Designing a minibinder against an alphaproteobacterial PAS domain

An arginine on one of the target's strands sets the character of this site: it sits next to an exposed hydrophobic patch, with more basic side chains all around. The target is a PAS domain-containing protein from Alphaproteobacteria, and the binder is a 63-residue helical minibinder. Nothing here comes from experiment; the structures and outcomes are all computed.

Target sequence: MTHQTVQGLLDYWNELRGSRPAPKRSEIEPRDLKRVLPHVFILERNDRWTYRFRLAGTGLCNVYGMEFRRHNMAALWQGESQQEILTLLNDVTGSGTIGLVEYTAETTDNRQLSLEMVLLPLAQDNGAITRVVGAIVALDEFPWVGEHMLVRQWVDRIQRLDPEELPAAPPVISAARKVVQAIPPRPAPNPSLGTRRQTHTAERPYLRLVRDASLQIDKAK

Starting binder: MKSLRERALEILDDFEDDLEEFINWLIDEYADYNGGDDDEEADEISKLGTAEEIKEFVRKYFK

Predicted structure:
């Protein structure tokens, strides 16, 4: 039995793709996913060994006690589980496979948490499947979850699903939002904020609101 | 046809109870809009703490 959060993303993805192997990343509308967004992540495939987080919801960050942006999904897993996850991810992007993963994560003091993850292919506008959208949900409601960092994890079970064999999903996209989703190509990027600069390998917290209003607003930098 | 700025502000209205999630999507959208990740702007966006600060950022830096 699949957790309703995971099922919710799967149903949305399936409706959005229609009969294609995957929807385009540009077709995902966050308003349609609002209830599950804290559990959602997006990966970018850099190569067969490297799937880096572009986005991870605040619920994931809180459960794990870490920030995910730019981390490699493969690095969360060690030993045989790492290879199992990489093989699955390569099936997702290479063959359009849906991945369902049940797994266990552990704190430094060996508290264990059961989790469920779904991995779904996403296409770029040119049709290449180089992104993955997924969701993670904790299956246990222990009081310590979110108070201790999860530092290791291993696969308990992997299932691969063929999108063509999915049951019909309930509608999750409103007619008005489908019309909006279908209309605009995004304009080409305009770097009026300055050029793109990579400057360091340091992790960047992108998933937490600054509680204080003391922004470093360097306008026009 | 709505500009990217108008779309972003419209979506923000739907997310005023969930600003942290909007920030996550804004960072990803901004990176796509500019043709890739930019660590400095992502760091600036991640520090925004109120809807009004986010609206000001979007009005200045999206078209």
């Amino acid at each position: 039995m699949t957790h309703q959060t995971v099922q919710g993303l799967l149903d949305y993805w399936n409706e959005l793709r229609g009969s294609r192997p995957a929807p385009k990343r540009s077709e995902i509308e966050p308003r349609d996913l609002k209830r599950v967004l804290p559990h959602v992540f997006i990966l970018e495939r850099n190569d067969r060994w490297t799937y880096r987080f572009r986005l991870a919801g605040t619920g994931l960050c809180n459960v794990y006690g870490m920030e995910f942006r730019r981390h490699n999904m493969a690095a969360l897993w060690q030993g045989e589980s790492q290879q199992e996850i990489l093989t699955l991810l390569n099936d997702v992007t290479g063959s359009g496979t849906i991945g369902l993963v049940e797994y266990t994560a552990e704190t430094t003091d060996n508290r264990q948490l059961s989790l469920e993850m779904v991995l779904l292919p996403l296409a770029q506008d040119n049709g290449a499947i180089t992104r993955v959208v997924g969701a993670i949900v904790a299956l246990d409601e222990f009081p310590w979850v979110g108070e201790h960092m999860l530092v290791r994890q291993w696969v308990d079970r992997i299932q691969r699903l063929d999108p063509e064999e999915l049951p019909a999903a309930p509608p999750v996209i409103s007619a008005a939002r489908k019309v909006v989703q279908a209309i605009p190509p995004r304009p080409a990027p305009n770097p009026s904020l300055g050029t793109r600069r990579q400057t360091h390998t340091a992790e960047r917290p992108y998933l937490r609101l600054v509680r204080d209003a003391s922004l470093q607003i360097d306008k026009a930098k | 046809m709505k500009s990217l700025r108008e779309r972003a502000l419209e979506i923000l209205d739907d997310f005023e109870d969930d600003l942290e999630e909007f920030i996550n999507w804004l960072i990803d959208e901004y990176a796509d809009y500019n043709g890739g990740d930019d660590d400095e702007e992502a760091d600036e966006i991640s520090k925004l703490g109120t809807a009004e600060e986010i609206k000001e950022f979007v009005r200045k830096y999206f078209k």

That arginine is R54, and the binder's helix 2 meets it with D28 and D32. On the same helix, W25 lies against the patch formed by target I28, P30, L37, I42 and L55. Binder helix 1 adds I11 and F15, which rest on target P30 and R31. Each variant below makes one substitution in the current lead, which at first is the starting binder.

D to Q at position 37 is expected to leave affinity about the same. This loop residue holds no lasting contact in either form, so although the pose shifts, removing its charge appears to cost little. The substitution is not kept.

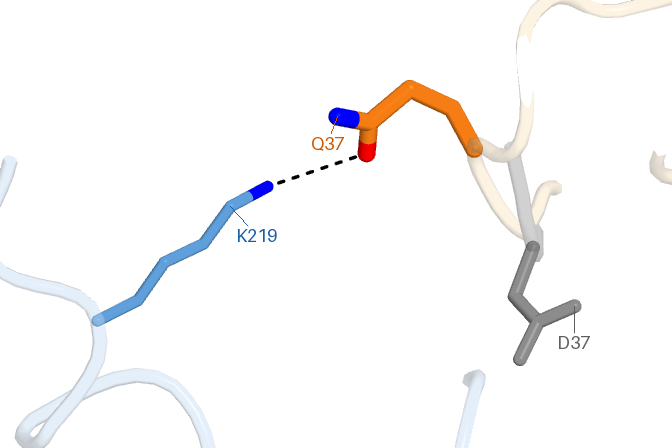
D to Q at position 37 near target K219, with the old side chain in gray, the new one in orange and the target in blue. These views use one predicted model apiece and draw its polar contacts as dashes; a bond that most other predictions lack is treated as absent in the text.

According to the structural model, E to N at position 20 leaves binding essentially unaffected. The helix 2 glutamate rests against target T58, which the shorter asparagine only grazes. That contact seems to contribute little, and the current lead stands.

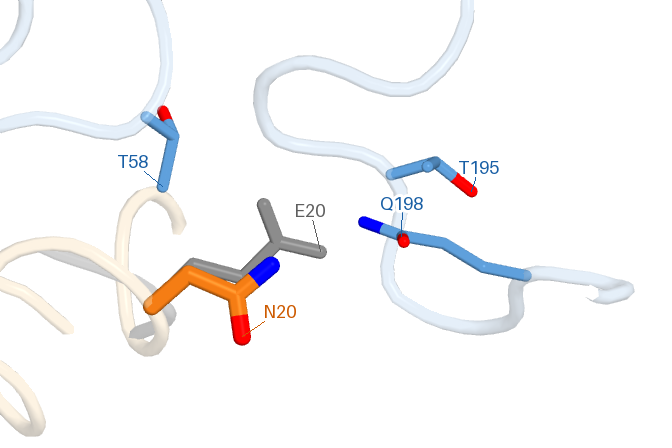
E to N at position 20, with target T58, T195 and Q198.

With D to S at position 38, the predicted interaction is neither favored nor disfavored. The loop aspartate brushes target R70, and the serine brushes R69 instead. The shifted pose also brings binder I23 against target Y206, to no evident benefit, so D38 stays.

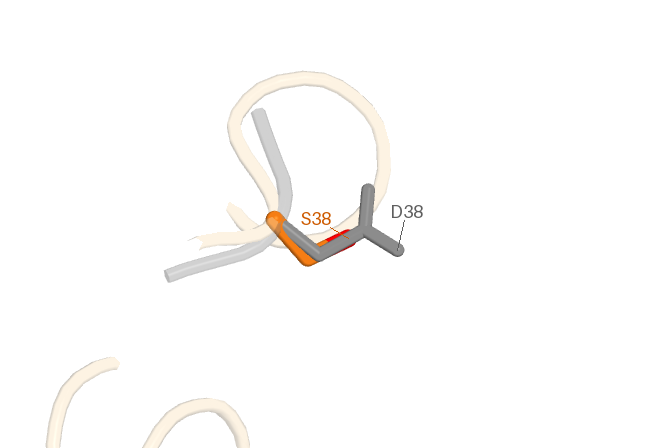
D to S at position 38, with no target residue close enough to draw.

The variant with D to W at position 39 preserves modelled binding. Helix 3 gives up a salt bridge to target R70, and the tryptophan finds no stable partner. The bridge looks dispensable in this setting, but with nothing gained the substitution is dropped.

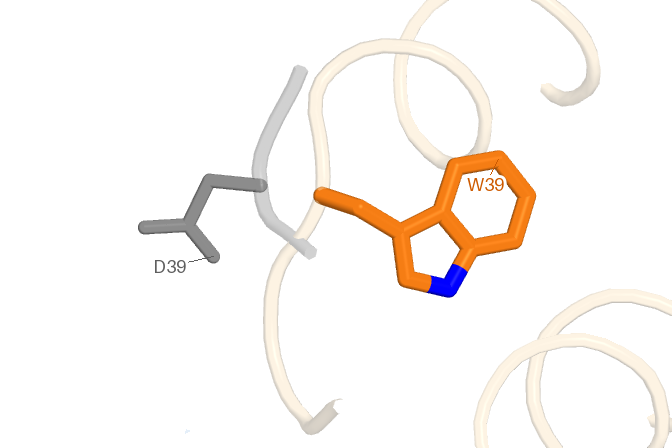
D to W at position 39, with the target out of drawing range.

For D to F at position 28, the predicted strength of binding grows. The helix 2 aspartate forms salt bridges with target R25 and R54. The phenylalanine lies against both arginines and also reaches target I42 and L55. An aromatic ring can stack on an arginine's flat head or its aliphatic stem, and covering this nonpolar surface plausibly repays the lost salt bridges.

The pose adjusts too. Binder E10 pairs with target R31, and binder D17 replaces D18 as the partner of target K34, while binder E20 and W25 come off target T58 and R25, respectively. This variant becomes the current lead.

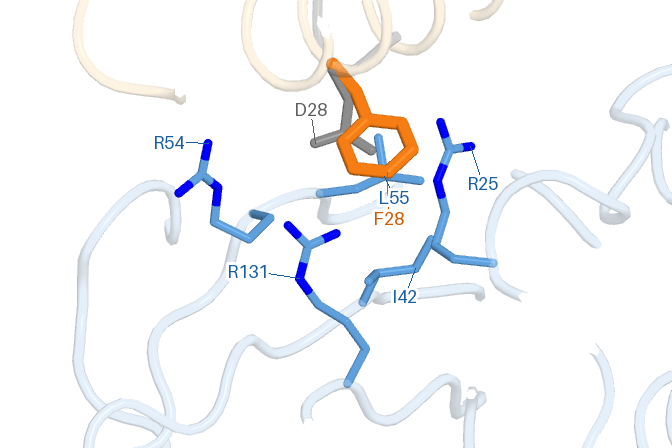
D to F at position 28, among target R25, I42, R54, L55 and R131.

G to W at position 36 is expected to make little difference to affinity. Glycine in this loop only skims target R54, and the much larger tryptophan does no more. The extra bulk apparently has nowhere to bury itself, and G36 remains.

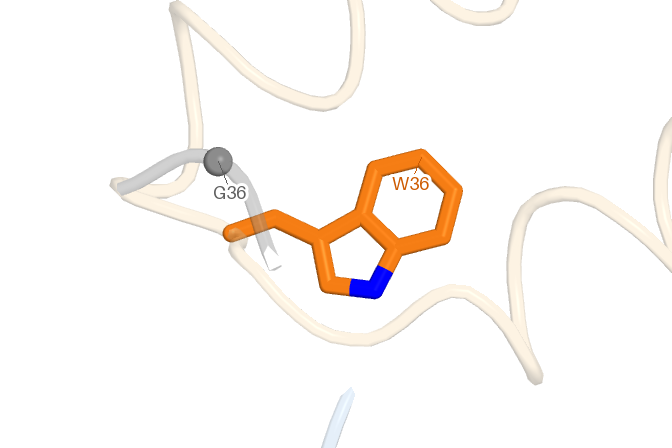
G to W at position 36, with no target residue near enough to show.

In the model, D to W at position 17 decreases binding. The loop aspartate's salt bridge to target K34 gives way to glancing contacts with K34 and R186. As the pose moves, binder D14 loses its backbone hydrogen bond to target K34, and binder F15 leaves target R31. New packing of binder W25 on target I42 and binder D37 on target R70 does not seem to compensate, so the current lead keeps D17.

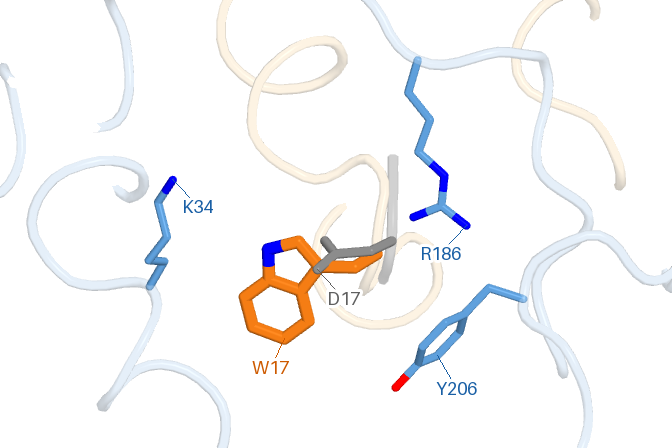
D to W at position 17, with target K34, R186 and Y206.

Under A to D at position 31, the computed interaction is about unchanged. The helix 2 alanine sits at the edge of contact with target R54 and R69, whereas the aspartate makes a salt bridge with R69. Binder D37 also engages target R70, and binder E20 returns to target T58. An exposed ion pair may only just repay the cost of shedding water, which could explain the draw. The substitution is not carried forward.

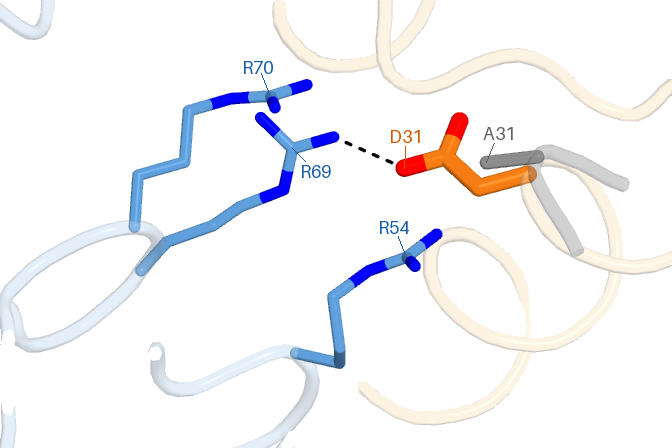
A to D at position 31, beside target R54, R69 and R70.

The variant with D to F at position 32 has greatly diminished predicted binding. In the current lead, this helix 2 aspartate bridges target R25 and R131. The variant cannot be placed on the target with confidence, so its contacts are unknown. A reasonable inference is that this spot needs a negative charge, even though a ring suits position 28 just one turn away. D32 stays.

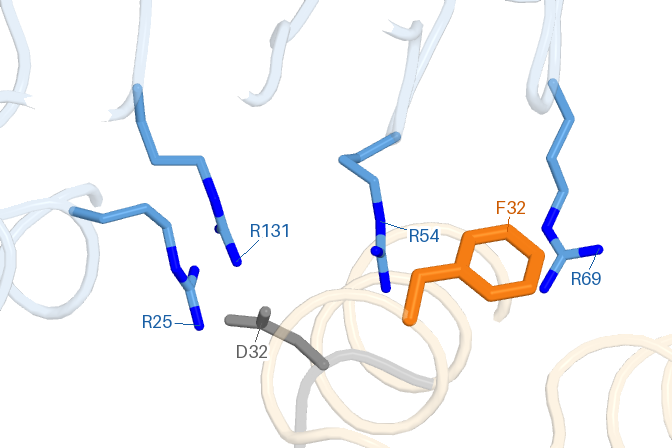
D to F at position 32, laid onto the current lead's pose with target R25, R54, R69 and R131.

For F to Q at position 28, computed binding strength shrinks. The ring that covers target R25, I42, R54 and L55 is gone, and no reliable pose emerges for the glutamine. Both aspartate and a neutral amide fare worse than phenylalanine, which suggests that its advantage comes from packing and not simply from removing a charge. F28 is retained.

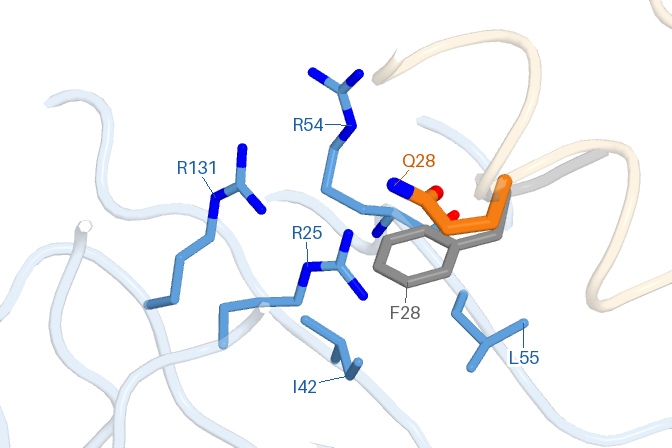
F to Q at position 28, laid onto the current lead's pose with target R25, I42, R54, L55 and R131.

N to R at position 24 is expected to raise affinity. The helix 2 asparagine hydrogen-bonds to the backbone of target A56. Arginine keeps that bond, lies along target G57 and T58, and forms a salt bridge with target E67. Its length and charge probably let it use an acidic spot in a mostly basic site.

In the shifted pose, binder E20 rests on target T58, binder D37 pairs with target R54 and binder D39 meets target R70, though binder E21 slips off target L37. The current lead now carries R24 along with F28.

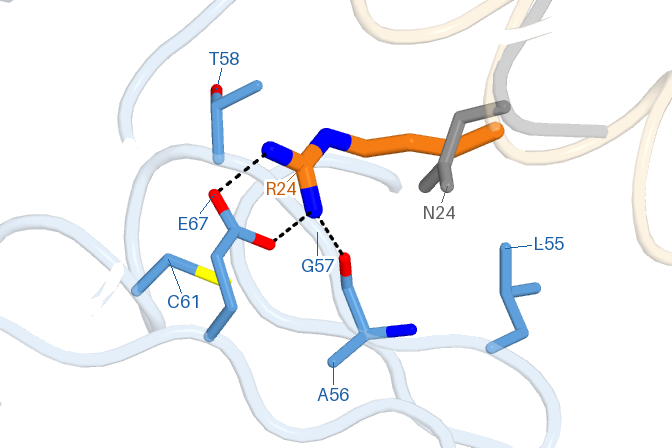
N to R at position 24, with target L55, A56, G57, T58, C61 and E67.

According to the model, A to D at position 42 weakens binding. The helix 3 alanine hardly reaches target R69, while the aspartate forms salt bridges with R69 and R70, and binder E20 picks up target H200. However, binder D39 loses its own bridge to R69. The acids may be competing for the same partners, but the contacts alone do not clearly explain the loss. A42 is kept.

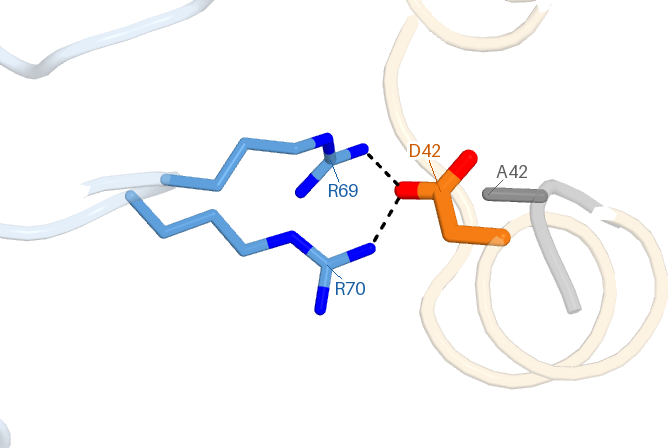
A to D at position 42, next to target R69 and R70.

With A to L at position 8, the interaction is predicted to be strongly favored. Neither side chain at this helix 1 position makes lasting contact with the target, so direct contacts cannot explain the large gain. The pose does shift: binder I11 settles on target E29, binder E21 regains target L37, and binder D32 adds a salt bridge to target R54. Leucine may fill space within the binder and set its helices in a better arrangement, though that is an inference. L8 joins R24 and F28 in the current lead.

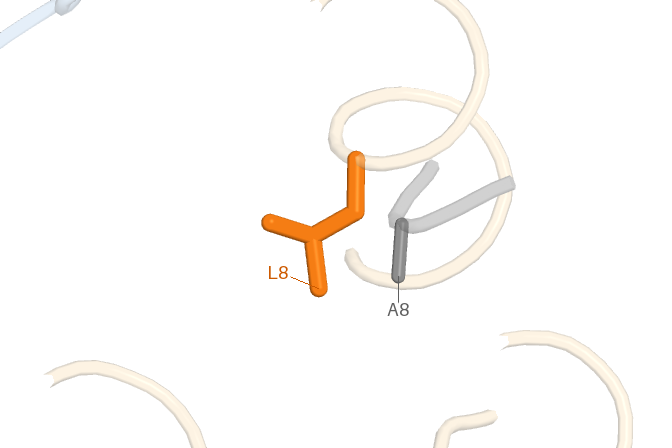
A to L at position 8, with no target residue within drawing distance.

The variant with E to R at position 21 shows reduced binding in the model. The helix 2 glutamate lies against target L37, P38 and T58, and hydrogen-bonds to both the backbone and the side chain of T58. Arginine still touches L37 and P38 and finds the backbone of target K34, but it loses T58. It cannot accept hydrogen bonds as a carboxylate does, which probably accounts for the loss. E21 stays.

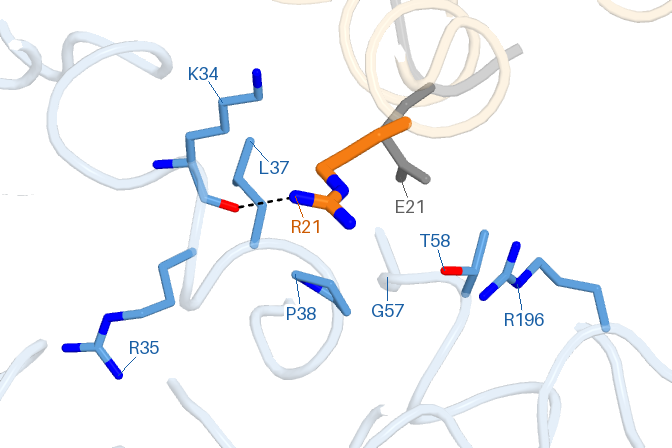
E to R at position 21, with target K34, R35, L37, P38, G57, T58 and R196.

For D to S at position 38, now made in the current lead, predicted binding strength persists. The aspartate just grazes target R69, and the serine is similarly loose near R69 and R70. As in the starting binder, this loop side chain seems to matter little, and the substitution is not adopted.

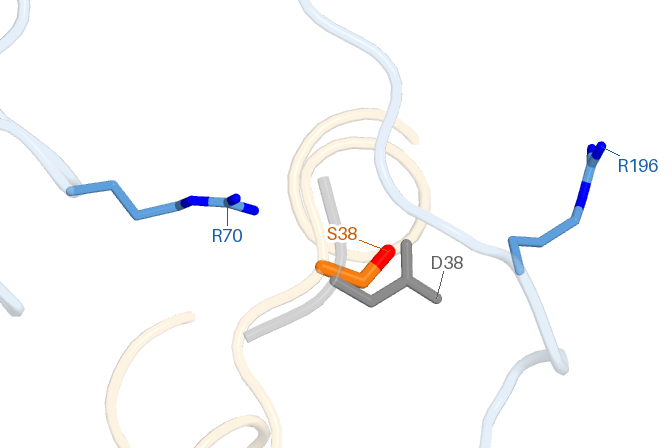
D to S at position 38, with target R70 and R196.

The best design overall combines A to L at position 8, N to R at position 24 and D to F at position 28. It is predicted to bind far better than the starting binder, and its interface is modelled with confidence.

Final binder: MKSLRERLLEILDDFEDDLEEFIRWLIFEYADYNGGDDDEEADEISKLGTAEEIKEFVRKYFK

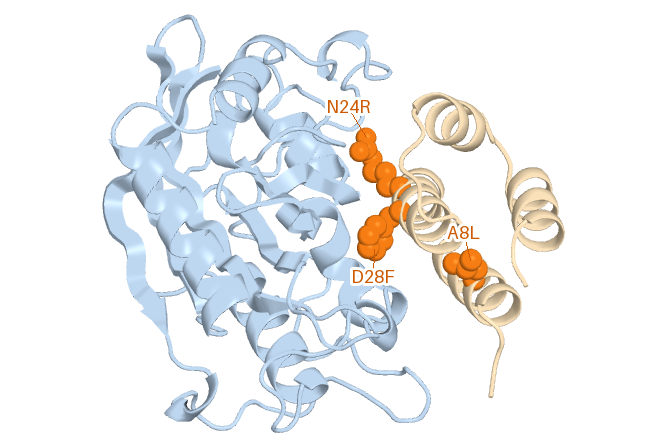
The final complex, with the target in pale blue, the binder in pale orange and the side chains that differ from the start as orange spheres.

For this target, the predictions favor a hydrophobic center with an acidic rim. The center is binder W25 and an aromatic ring at position 28, covering the patch around target L55, with binder I11 and F15 alongside. Of these, only position 28 is tested by substitution. At the rim, the predictions favor an acid at binder position 32 for target R25, R54 and R131, another at 17 for target K34, and a hydrogen-bond acceptor such as glutamate at 21 for target T58. They also favor a long basic side chain at 24 to reach target E67, and leucine over alanine at 8, away from the interface.

The things to avoid, on these predictions, are aromatics in place of the acids at 17 and 32, a charge reversal at 21, a polar side chain at 28 and an extra acid at 42. The substitutions tried at binder positions 36 to 39 change little, and adding salt bridges to target R69 and R70 brings no predicted gain by itself.